Client: One leucine on a strand of my target touches all three binding loops of my starting nanobody. The target is ribosome maturation factor RimM from Chloroflexota.

Target sequence: MSHGADEKHQANPKVLVGIILGTKGVYGELKIQPHTDNLDRFLPGSKLLLLDELVEIEHSRFERGNYIVKINNIDTLEQARDLQGDILEIHSEYLSSTSTDVYYYYHILDMDVWTRDGEYLGKISEIISTGSNDVYVVSGEGRDILIPALSEVVLDVDVDVRKMVVNLQEFL

Starting nanobody: DVQLQESGGGLVQAGGSLRLSCAASGSALSDLLVGWWRQAPGKEREFVARIVLDISIRLADSVKGRFTISIDSAENTLALQMNRLKPEDTAVYYCFAAYLRQYWGQGTQVTVSS

The predicted pose of the binder on its target:
Amino acid sequence: MSHGADEKHQANPKVLVGIILGTKGVYGELKIQPHTDNLDRFLPGSKLLLLDELVEIEHSRFERGNYIVKINNIDTLEQARDLQGDILEIHSEYLSSTSTDVYYYYHILDMDVWTRDGEYLGKISEIISTGSNDVYVVSGEGRDILIPALSEVVLDVDVDVRKMVVNLQEFL
Amino acid sequence: DVQLQESGGGLVQAGGSLRLSCAASGSALSDLLVGWWRQAPGKEREFVARIVLDISIRLADSVKGRFTISIDSAENTLALQMNRLKPEDTAVYYCFAAYLRQYWGQGTQVTVSS
Repeated sequence: MSHGADEKHQANPKVLVGIILGTKGVYGELKIQPHTDNLDRFLPGSKLLLLDELVEIEHSRFERGNYIVKINNIDTLEQARDLQGDILEIHSEYLSSTSTDVYYYYHILDMDVWTRDGEYLGKISEIISTGSNDVYVVSGEGRDILIPALSEVVLDVDVDVRKMVVNLQEFL
Repeated sequence: DVQLQESGGGLVQAGGSLRLSCAASGSALSDLLVGWWRQAPGKEREFVARIVLDISIRLADSVKGRFTISIDSAENTLALQMNRLKPEDTAVYYCFAAYLRQYWGQGTQVTVSS
């Protein structure tokens, strides 16, 4: 008997590491918004999950608060374009350490947070690093709420309008 | 499905101390954002103190140095130790918990007489 959806804090969840915002150039490079304070995840040789498959970072560079990343076997603009909106993940059991990145915090702090149904929850006021995943404190209307940086919770992030869409209903 | 029950409110002389307690069921407090808000008559509800994931503690400037917030993991209770109380601390104090959803207690009255 499975309790996966109902026992969120006892599952072995996939942790959100980054969101593919788009492409760079014509050789398959991807523009990644980081969603982890451990930026070693984007170093060459790092292995991450993309579309439930293990992939490897061939090279990367940091540009304006985002990583430009080349992933093995993603070699053309057409391949990279098909991945826009997809996410990079890691299983929580493979987390090893945390670090702090000022650009990561600046890009996530003060982001407006909405539910899938269009309810405004507030702005991200604090990011708390844990041994598993980051947790965003969302402050609005004189109250706080926690949003874990997990793939099943953070549904969409729009950097240009500074908007995050989350799913609260799976945990009810 | 988190349920909160406050206790420990009452009448106390200025300069005295009072300890509020909030018993929780349905989830461990160390897995949540938990804290206290208060509302004085005719005023808006205001933040007092919080603990997030048993890691990050914040207190309002008006209570720093006088109030202490803590979790008792064995009893799964949240406590607010209030020392050197002032008449301005008179309010209904609400226990608050949050994760993806928000939960509020019914509140407990604290009255500080001159």

How is it held?

Consultant: All structures and binding effects here are computed, as none of these nanobodies has been made or assayed. Numbering runs sequentially along each chain, without an antibody scheme, so residues above 114 are always the target's. That leucine is Leu146. The binder's Leu33 in CDR1, Val52 and Leu53 in CDR2, and Tyr99 in CDR3 surround it, while its Arg50 forms salt bridges with Glu126 and Asp144.

Client: Take D54A, I57T, R58K and Y99L together. The first three positions have no steady contact, while Tyr99 lies against Leu146 and Pro148 and makes a backbone hydrogen bond with Leu146.

Consultant: Predicted affinity falls, and no reliable binding pose emerges. Losing the ring's contacts may matter, but the four substitutions cannot be separated. The start remains the parent sequence, the best so far, on which each design is built.

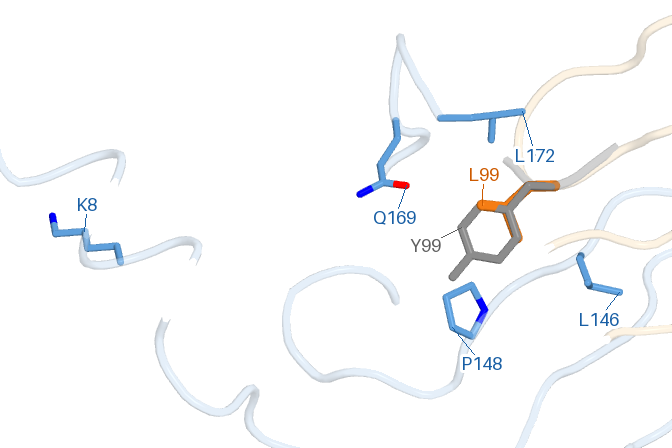
Y99L near target Leu146 and Pro148, with the old side chain gray, the new one orange and target residues blue. These views use one predicted model apiece and draw its polar contacts as dashes; the discussion ignores those that don't recur across predictions.

Client: What about F96Y, Y99N and L100M? Phe96 grazes Asp144, Tyr99 holds Leu146 and Pro148, and Leu100 rests on Ile147, Leu168 and Phe171.

Consultant: This design comes out ahead in the prediction and becomes the parent sequence. Tyr96 lies against Arg143 and Asp144 and hydrogen bonds to the Asp144 backbone. Asn99 keeps only the backbone bond, while Met100 also reaches Pro148 and Val153. The added hydroxyl and flexible methionine may both help, though neither is isolated.

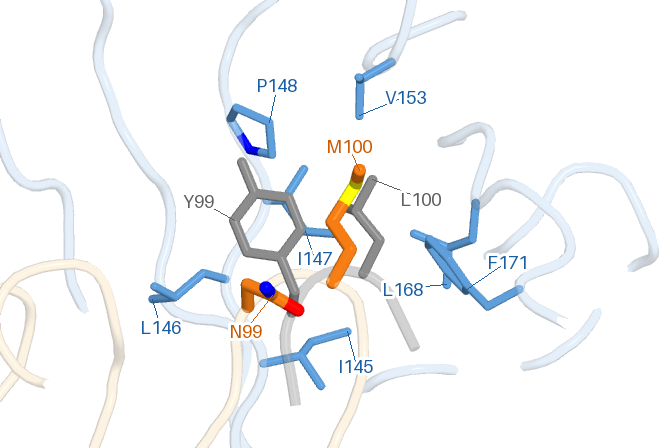
L100M and Y99N beside target Leu146, Pro148, Val153 and Leu168.

Client: And A98S alone? Ala98 only brushes Asp144, Ile145 and Leu146.

Consultant: The predicted effect is negative, so alanine stays. Ser98 gains a hydrogen bond to the Asp144 backbone, which leaves the loss unexplained by contacts.

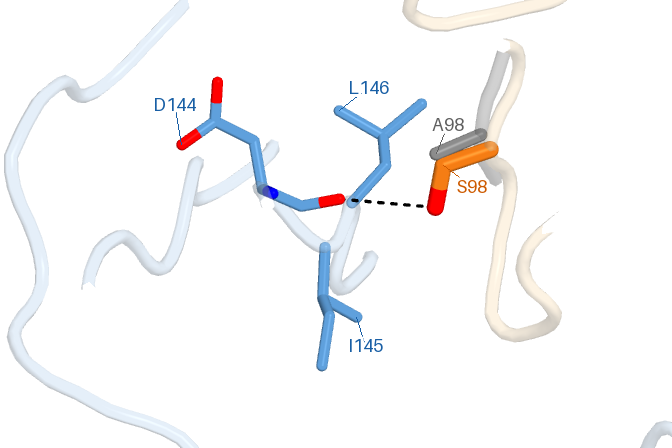
A98S beside target Asp144, Ile145 and Leu146.

Client: Next come R50E, L53I, I55L and Y96E. Arg50 pairs with Glu126 and Asp144, Leu53 touches Val135 and Leu146, Ile55 touches Ile128, and Tyr96 meets Arg143 and Asp144.

Consultant: It is a far poorer predicted binder, with no dependable pose. Both new glutamates would face an acidic patch, so repulsion is a plausible contributor.

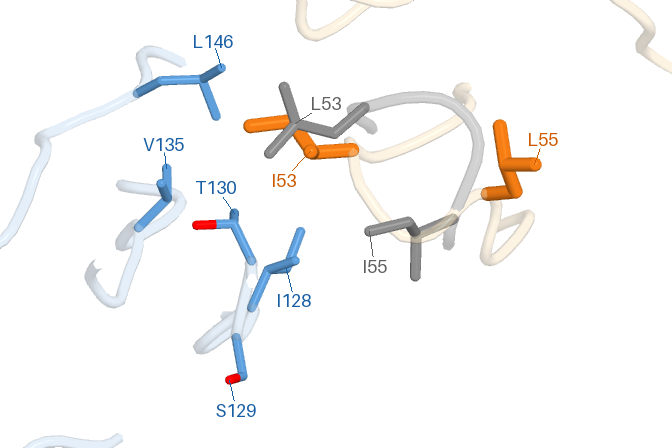
L53I and I55L overlaid on the parent pose, near target Ile128, Val135 and Leu146.

Client: How does Q102E fare? Gln102 sits against Arg143 and Ile145.

Consultant: Predicted affinity rises, and Glu102 joins the parent sequence. It stays against Arg143 and now forms a salt bridge with it. Since glutamate and glutamine have nearly the same shape, the complementary charge is the likely cause.

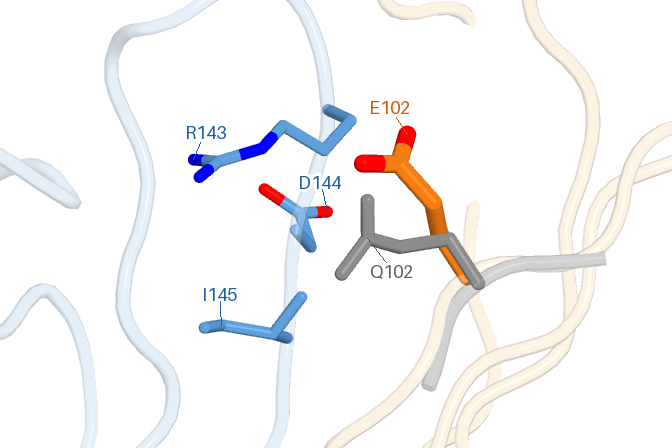
Q102E beside target Arg143, Asp144 and Ile145.

Client: Consider L33R, V52L and N99M. Leu33 contacts Val137, Asp144 and Leu146, Val52 contacts Ile128, Val137 and Leu146, and Asn99 bonds to Leu146 through its backbone.

Consultant: By the model, this design is much less likely to bind, and its placement is uncertain. Arginine could pair with Asp144 in principle, but it would probably bring charge and bulk into a snug hydrophobic cluster.

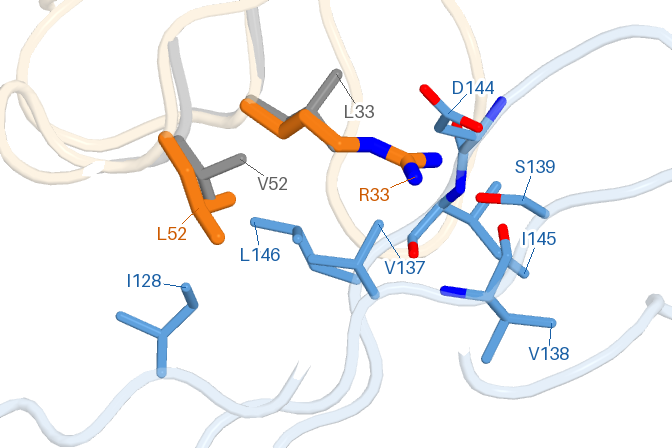
L33R and V52L overlaid on the parent pose, near target Ile128, Val137, Asp144 and Leu146.

Client: What of L32G, R50F, A98V and R101L? Leu32 skims Leu146, Arg50 has its salt bridges, Ala98 brushes Asp144 through Leu146, and Arg101 grazes Phe171.

Consultant: It falls far behind in the prediction, without a settled pose. Phenylalanine cannot pair with Glu126 or Asp144, which is my main suspicion among the four changes.

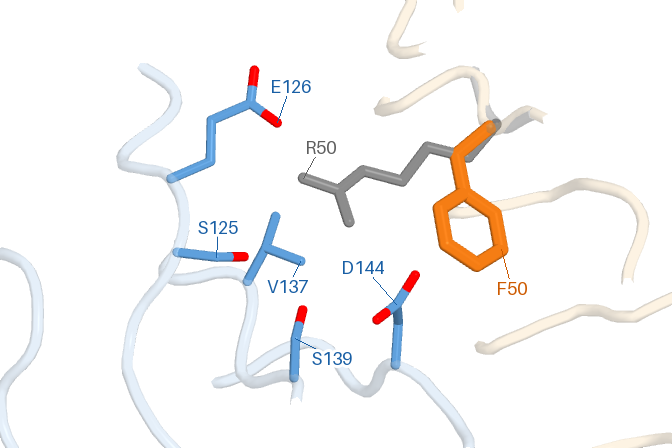
R50F overlaid on the parent pose, near target Glu126 and Asp144.

Client: Suppose we combine V52L, Y96G, A98S and N99D. Val52 sits among Ile128, Val137 and Leu146, Tyr96 meets Arg143 and Asp144, Ala98 lightly touches that strand, and Asn99 bonds to Leu146.

Consultant: Predicted affinity falls sharply, and the model cannot place the binder with confidence. Glycine removes Tyr96's whole side chain, and leucine may crowd position 52, though the blame cannot be divided.

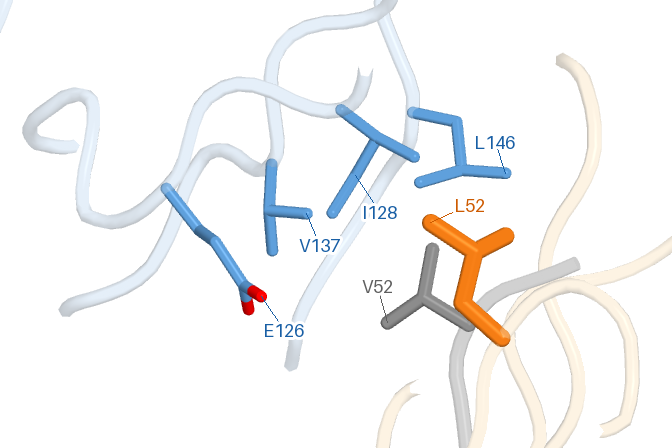
V52L overlaid on the parent pose, near target Ile128, Val137 and Leu146.

Client: Now I55L, R58K and Y96L. Ile55 rests on Ile128, Arg58 lies on Glu126 and hydrogen bonds to the Ser125 backbone, and Tyr96 contacts Arg143 and bonds to Asp144.

Consultant: The predicted effect is strongly negative. The pose shifts, leaving Leu55 and Lys58 with only glancing contacts. Leu96 touches Asp144 but cannot supply the hydroxyl's bond, and framework Arg45 loses its hydrogen bond to the Gly142 backbone. These conservative swaps seem to loosen several places at once.

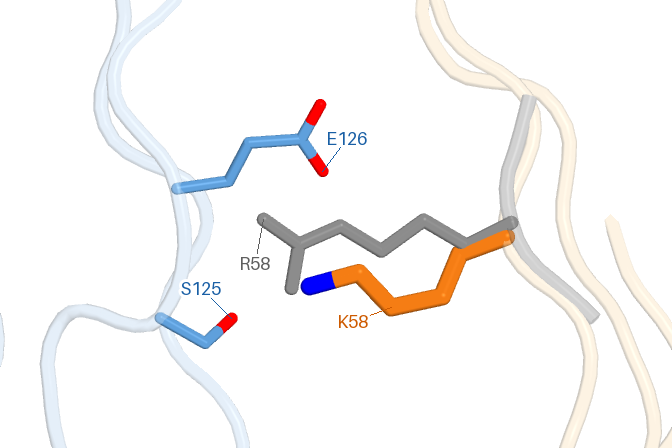
R58K beside target Ser125 and Glu126.

Client: Then L32F, L53V, S56G and Y96T? Leu32 skims Leu146, Leu53 covers Val135 and Leu146, Ser56 hydrogen bonds to Glu126, and Tyr96 meets Arg143 and Asp144.

Consultant: That makes a much poorer predicted binder, with no trustworthy pose. Three contacting side chains get shorter, so lost reach and lost hydrogen bonds are reasonable guesses.

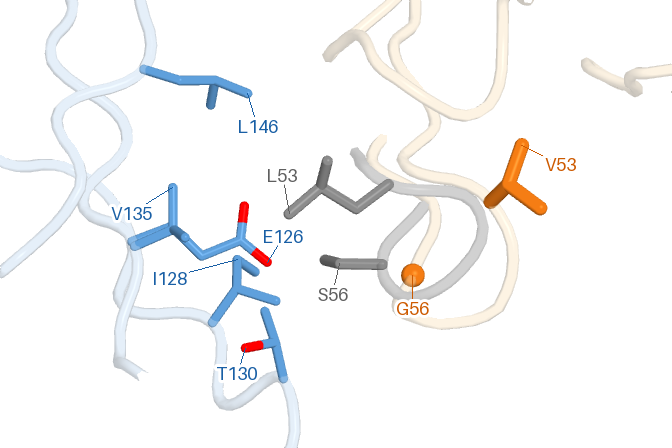
L53V and S56G overlaid on the parent pose, near target Glu126, Val135 and Leu146.

Client: How about V52W, L53F, Y96K and R101I? Val52 and Leu53 share Leu146 and its hydrophobic neighbors, Tyr96 meets Arg143 and Asp144, and Arg101 grazes Phe171.

Consultant: Predicted affinity drops a long way, and no convincing complex forms. The two rings may overfill the space around Leu146, and Lys96 would bring a positive charge near Arg143.

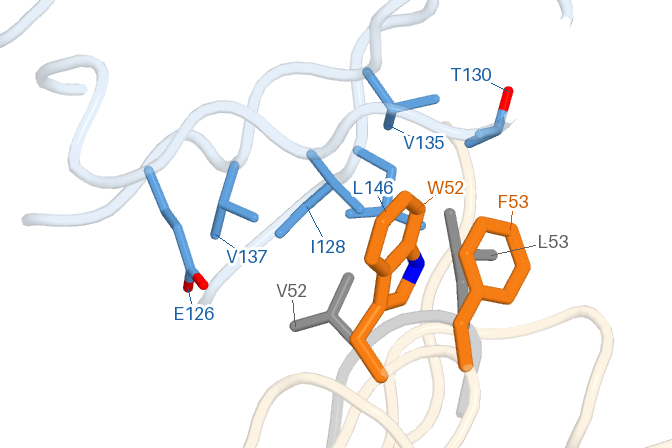
V52W and L53F overlaid on the parent pose, near target Ile128, Val135, Val137 and Leu146.

Client: Take R58N, A98S, N99Y and M100L. Arg58 holds Ser125 and Glu126, Ala98 brushes Asp144 through Leu146, Asn99 bonds to Leu146, and Met100 touches Pro148, Val153, Leu168 and Phe171.

Consultant: This one is more likely to bind, by the model, and becomes the parent sequence. The pose shifts. Ser98 lies on Ile145 and bonds to the Leu146 backbone, and Tyr99 covers Leu146 and Pro148. Leu100 takes over the backbone pairing with Leu146 and contacts Pro148, Val153, Leu168 and Glu170. Asn58 only grazes Glu126, while Ser56 gains Ile128. Serine at 98 was unfavorable alone, so its value probably depends on how the surrounding loop sits.

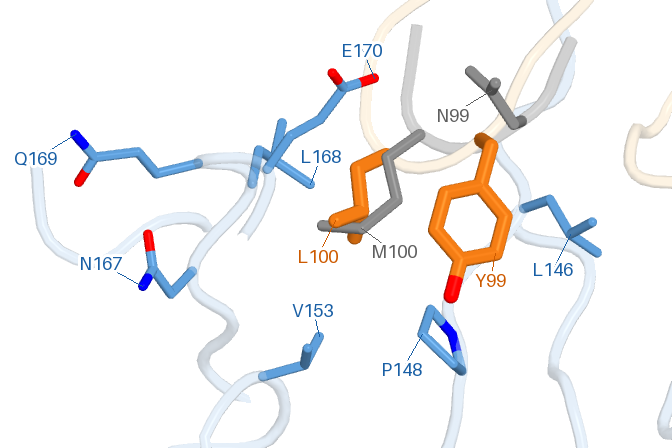
M100L and N99Y beside target Leu146, Pro148, Val153, Leu168 and Glu170.

Client: What does L33H do alone? Leu33 touches Val137, Asp144 and Leu146.

Consultant: Predicted affinity falls steeply, and no clear pose remains. This time the loss belongs to one substitution. Histidine, like the earlier arginine, is polar, suggesting that Val137 and Leu146 need a hydrophobic partner here.

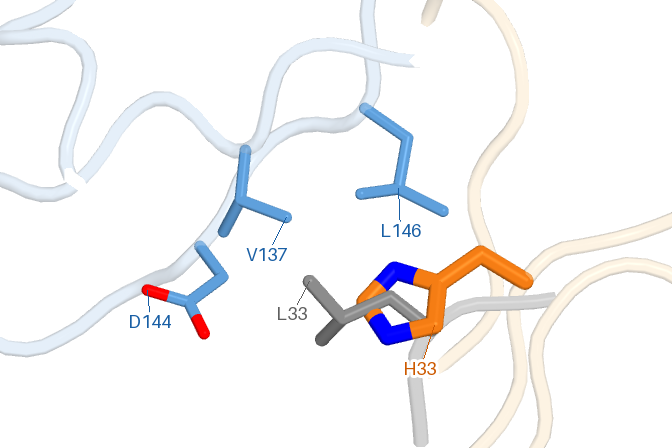
L33H beside target Val137, Asp144 and Leu146.

Client: And L32D, Y99H and L100I? Leu32 skims Leu146, Tyr99 covers Leu146 and Pro148, and Leu100 bonds to Leu146 while sitting among Pro148, Val153, Leu168 and Glu170.

Consultant: The design lands far behind in the prediction, with its pose unresolved. Aspartate puts a charge near Leu146, and isoleucine branches close to a paired backbone. Either might hurt, as might the smaller ring at 99.

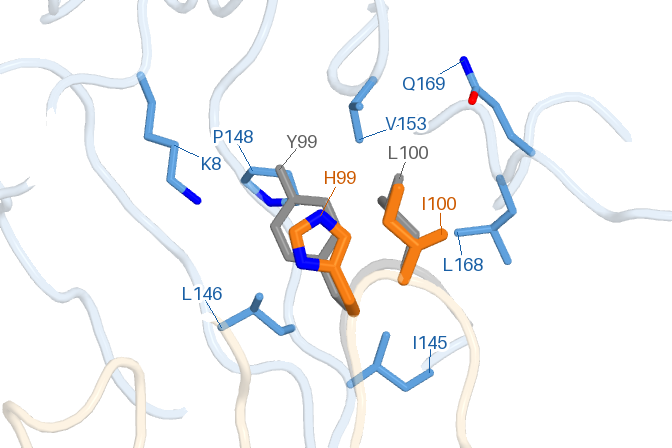
L100I and Y99H beside target Leu146, Pro148, Val153 and Leu168.

Client: What about S98D? Ser98 rests on Ile145 and bonds to the Leu146 backbone.

Consultant: The predicted effect is large and negative. Asp98 keeps both interactions, but Leu100 loses Leu168 and Glu170. A partly buried charge near Asp144 may be costly and may disturb the loop.

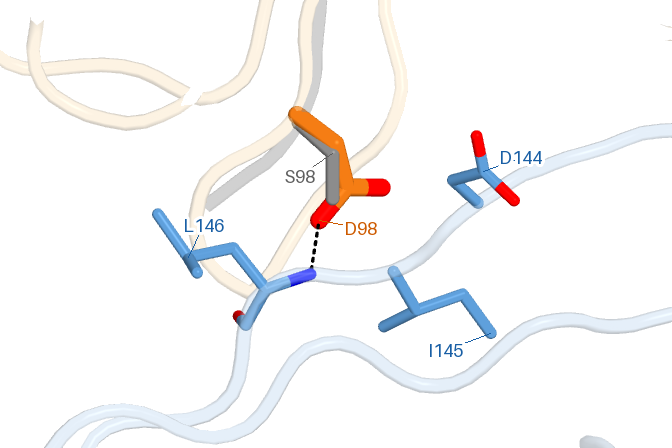
S98D beside target Asp144, Ile145 and Leu146.

Client: Consider S98Y, L100F and Y103K. Ser98 and Leu100 both bond to Leu146, Leu100 also fills the patch around Val153, and Tyr103 hydrogen bonds to Glu170.

Consultant: It is far less likely to bind, by the model, which finds no firm pose. Tyrosine may be too large so close to the target strand, and the Tyr103 hydroxyl is gone too.

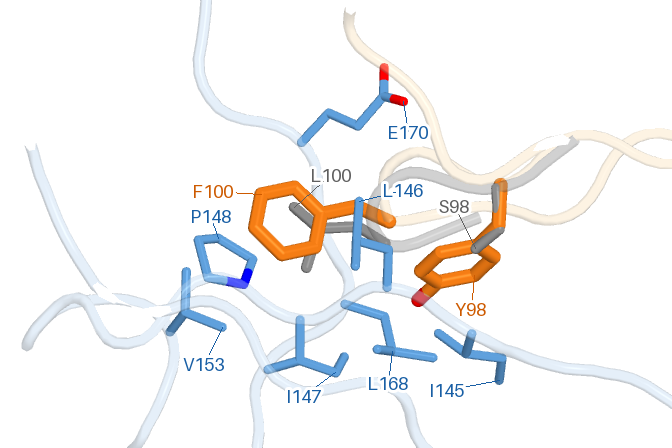
L100F and S98Y overlaid on the parent pose, near target Ile145, Leu146, Val153 and Leu168.

Client: And L100F by itself, replacing the leucine that bonds to Leu146 and touches Pro148, Val153, Leu168 and Glu170?

Consultant: It is a poorer predicted binder. Phe100 occupies the same patch, trading Glu170 for Phe171, but the backbone pairing with Leu146 passes to Tyr99. Ser98 switches its bond to Asp144, and framework Trp104 loses Arg143. The ring apparently fits only by displacing the loop.

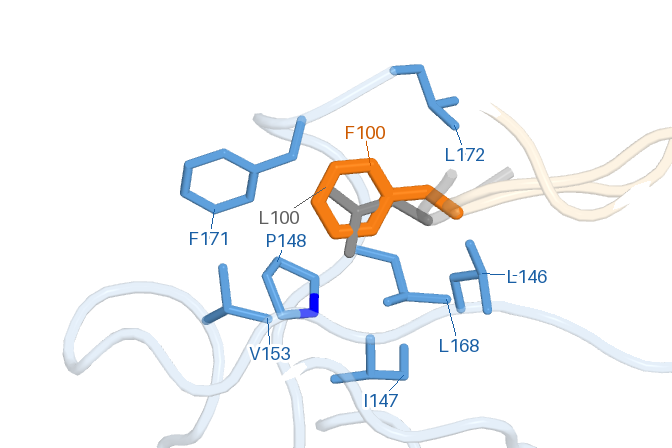
L100F beside target Pro148, Val153, Leu168 and Phe171.

Client: What happens with L53F, Y96L and L100P? Leu53 touches Val135 and Leu146, Tyr96 now contacts just Asp144, and Leu100 pairs with the Leu146 backbone and fills its patch.

Consultant: Predicted affinity falls heavily, with no credible pose. Proline lacks a backbone NH and restricts the loop, which could disrupt that pairing, although the other substitutions may contribute.

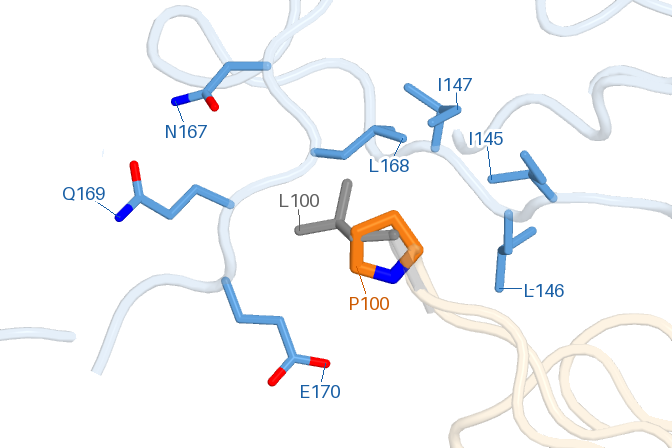
L100P overlaid on the parent pose, near target Leu146, Ile147 and Leu168.

Client: Which design is best overall?

Consultant: The parent sequence carrying R58N, F96Y, A98S and Q102E, with Tyr99 and Leu100 restored. It is a far better predicted binder than the start, and its interface is modelled confidently.

Its sequence: DVQLQESGGGLVQAGGSLRLSCAASGSALSDLLVGWWRQAPGKEREFVARIVLDISINLADSVKGRFTISIDSAENTLALQMNRLKPEDTAVYYCYASYLREYWGQGTQVTVSS

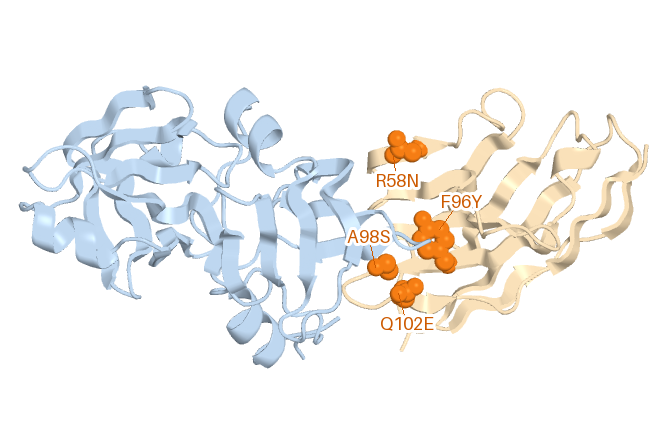
The whole final complex, with the target pale blue, the binder pale orange and side chains differing from the start as orange spheres.

Client: So what does this target want?

Consultant: The predictions favor moderately sized aliphatic side chains over Ile128, Val135, Val137 and Leu146, supplied by the binder's Leu33, Val52, Leu53 and Ile55. They favor matched charges nearby: Arg50 for Glu126 and Asp144, and Glu102 for Arg143. In CDR3, they favor tyrosine at 96, a small uncharged residue at 98, and Tyr99 over Pro148 beside a Leu100 that pairs with the Leu146 backbone and reaches Val153 and Leu168. Ser56 and Tyr103 add hydrogen bonds to Glu126 and Glu170.

The clearest things to avoid, each seen alone, are histidine at 33, aspartate at 98 and phenylalanine at 100. Replacing Arg50 or Tyr96, or enlarging 52 and 53, also looks unfavorable in the predictions, but that evidence comes only from combined substitutions.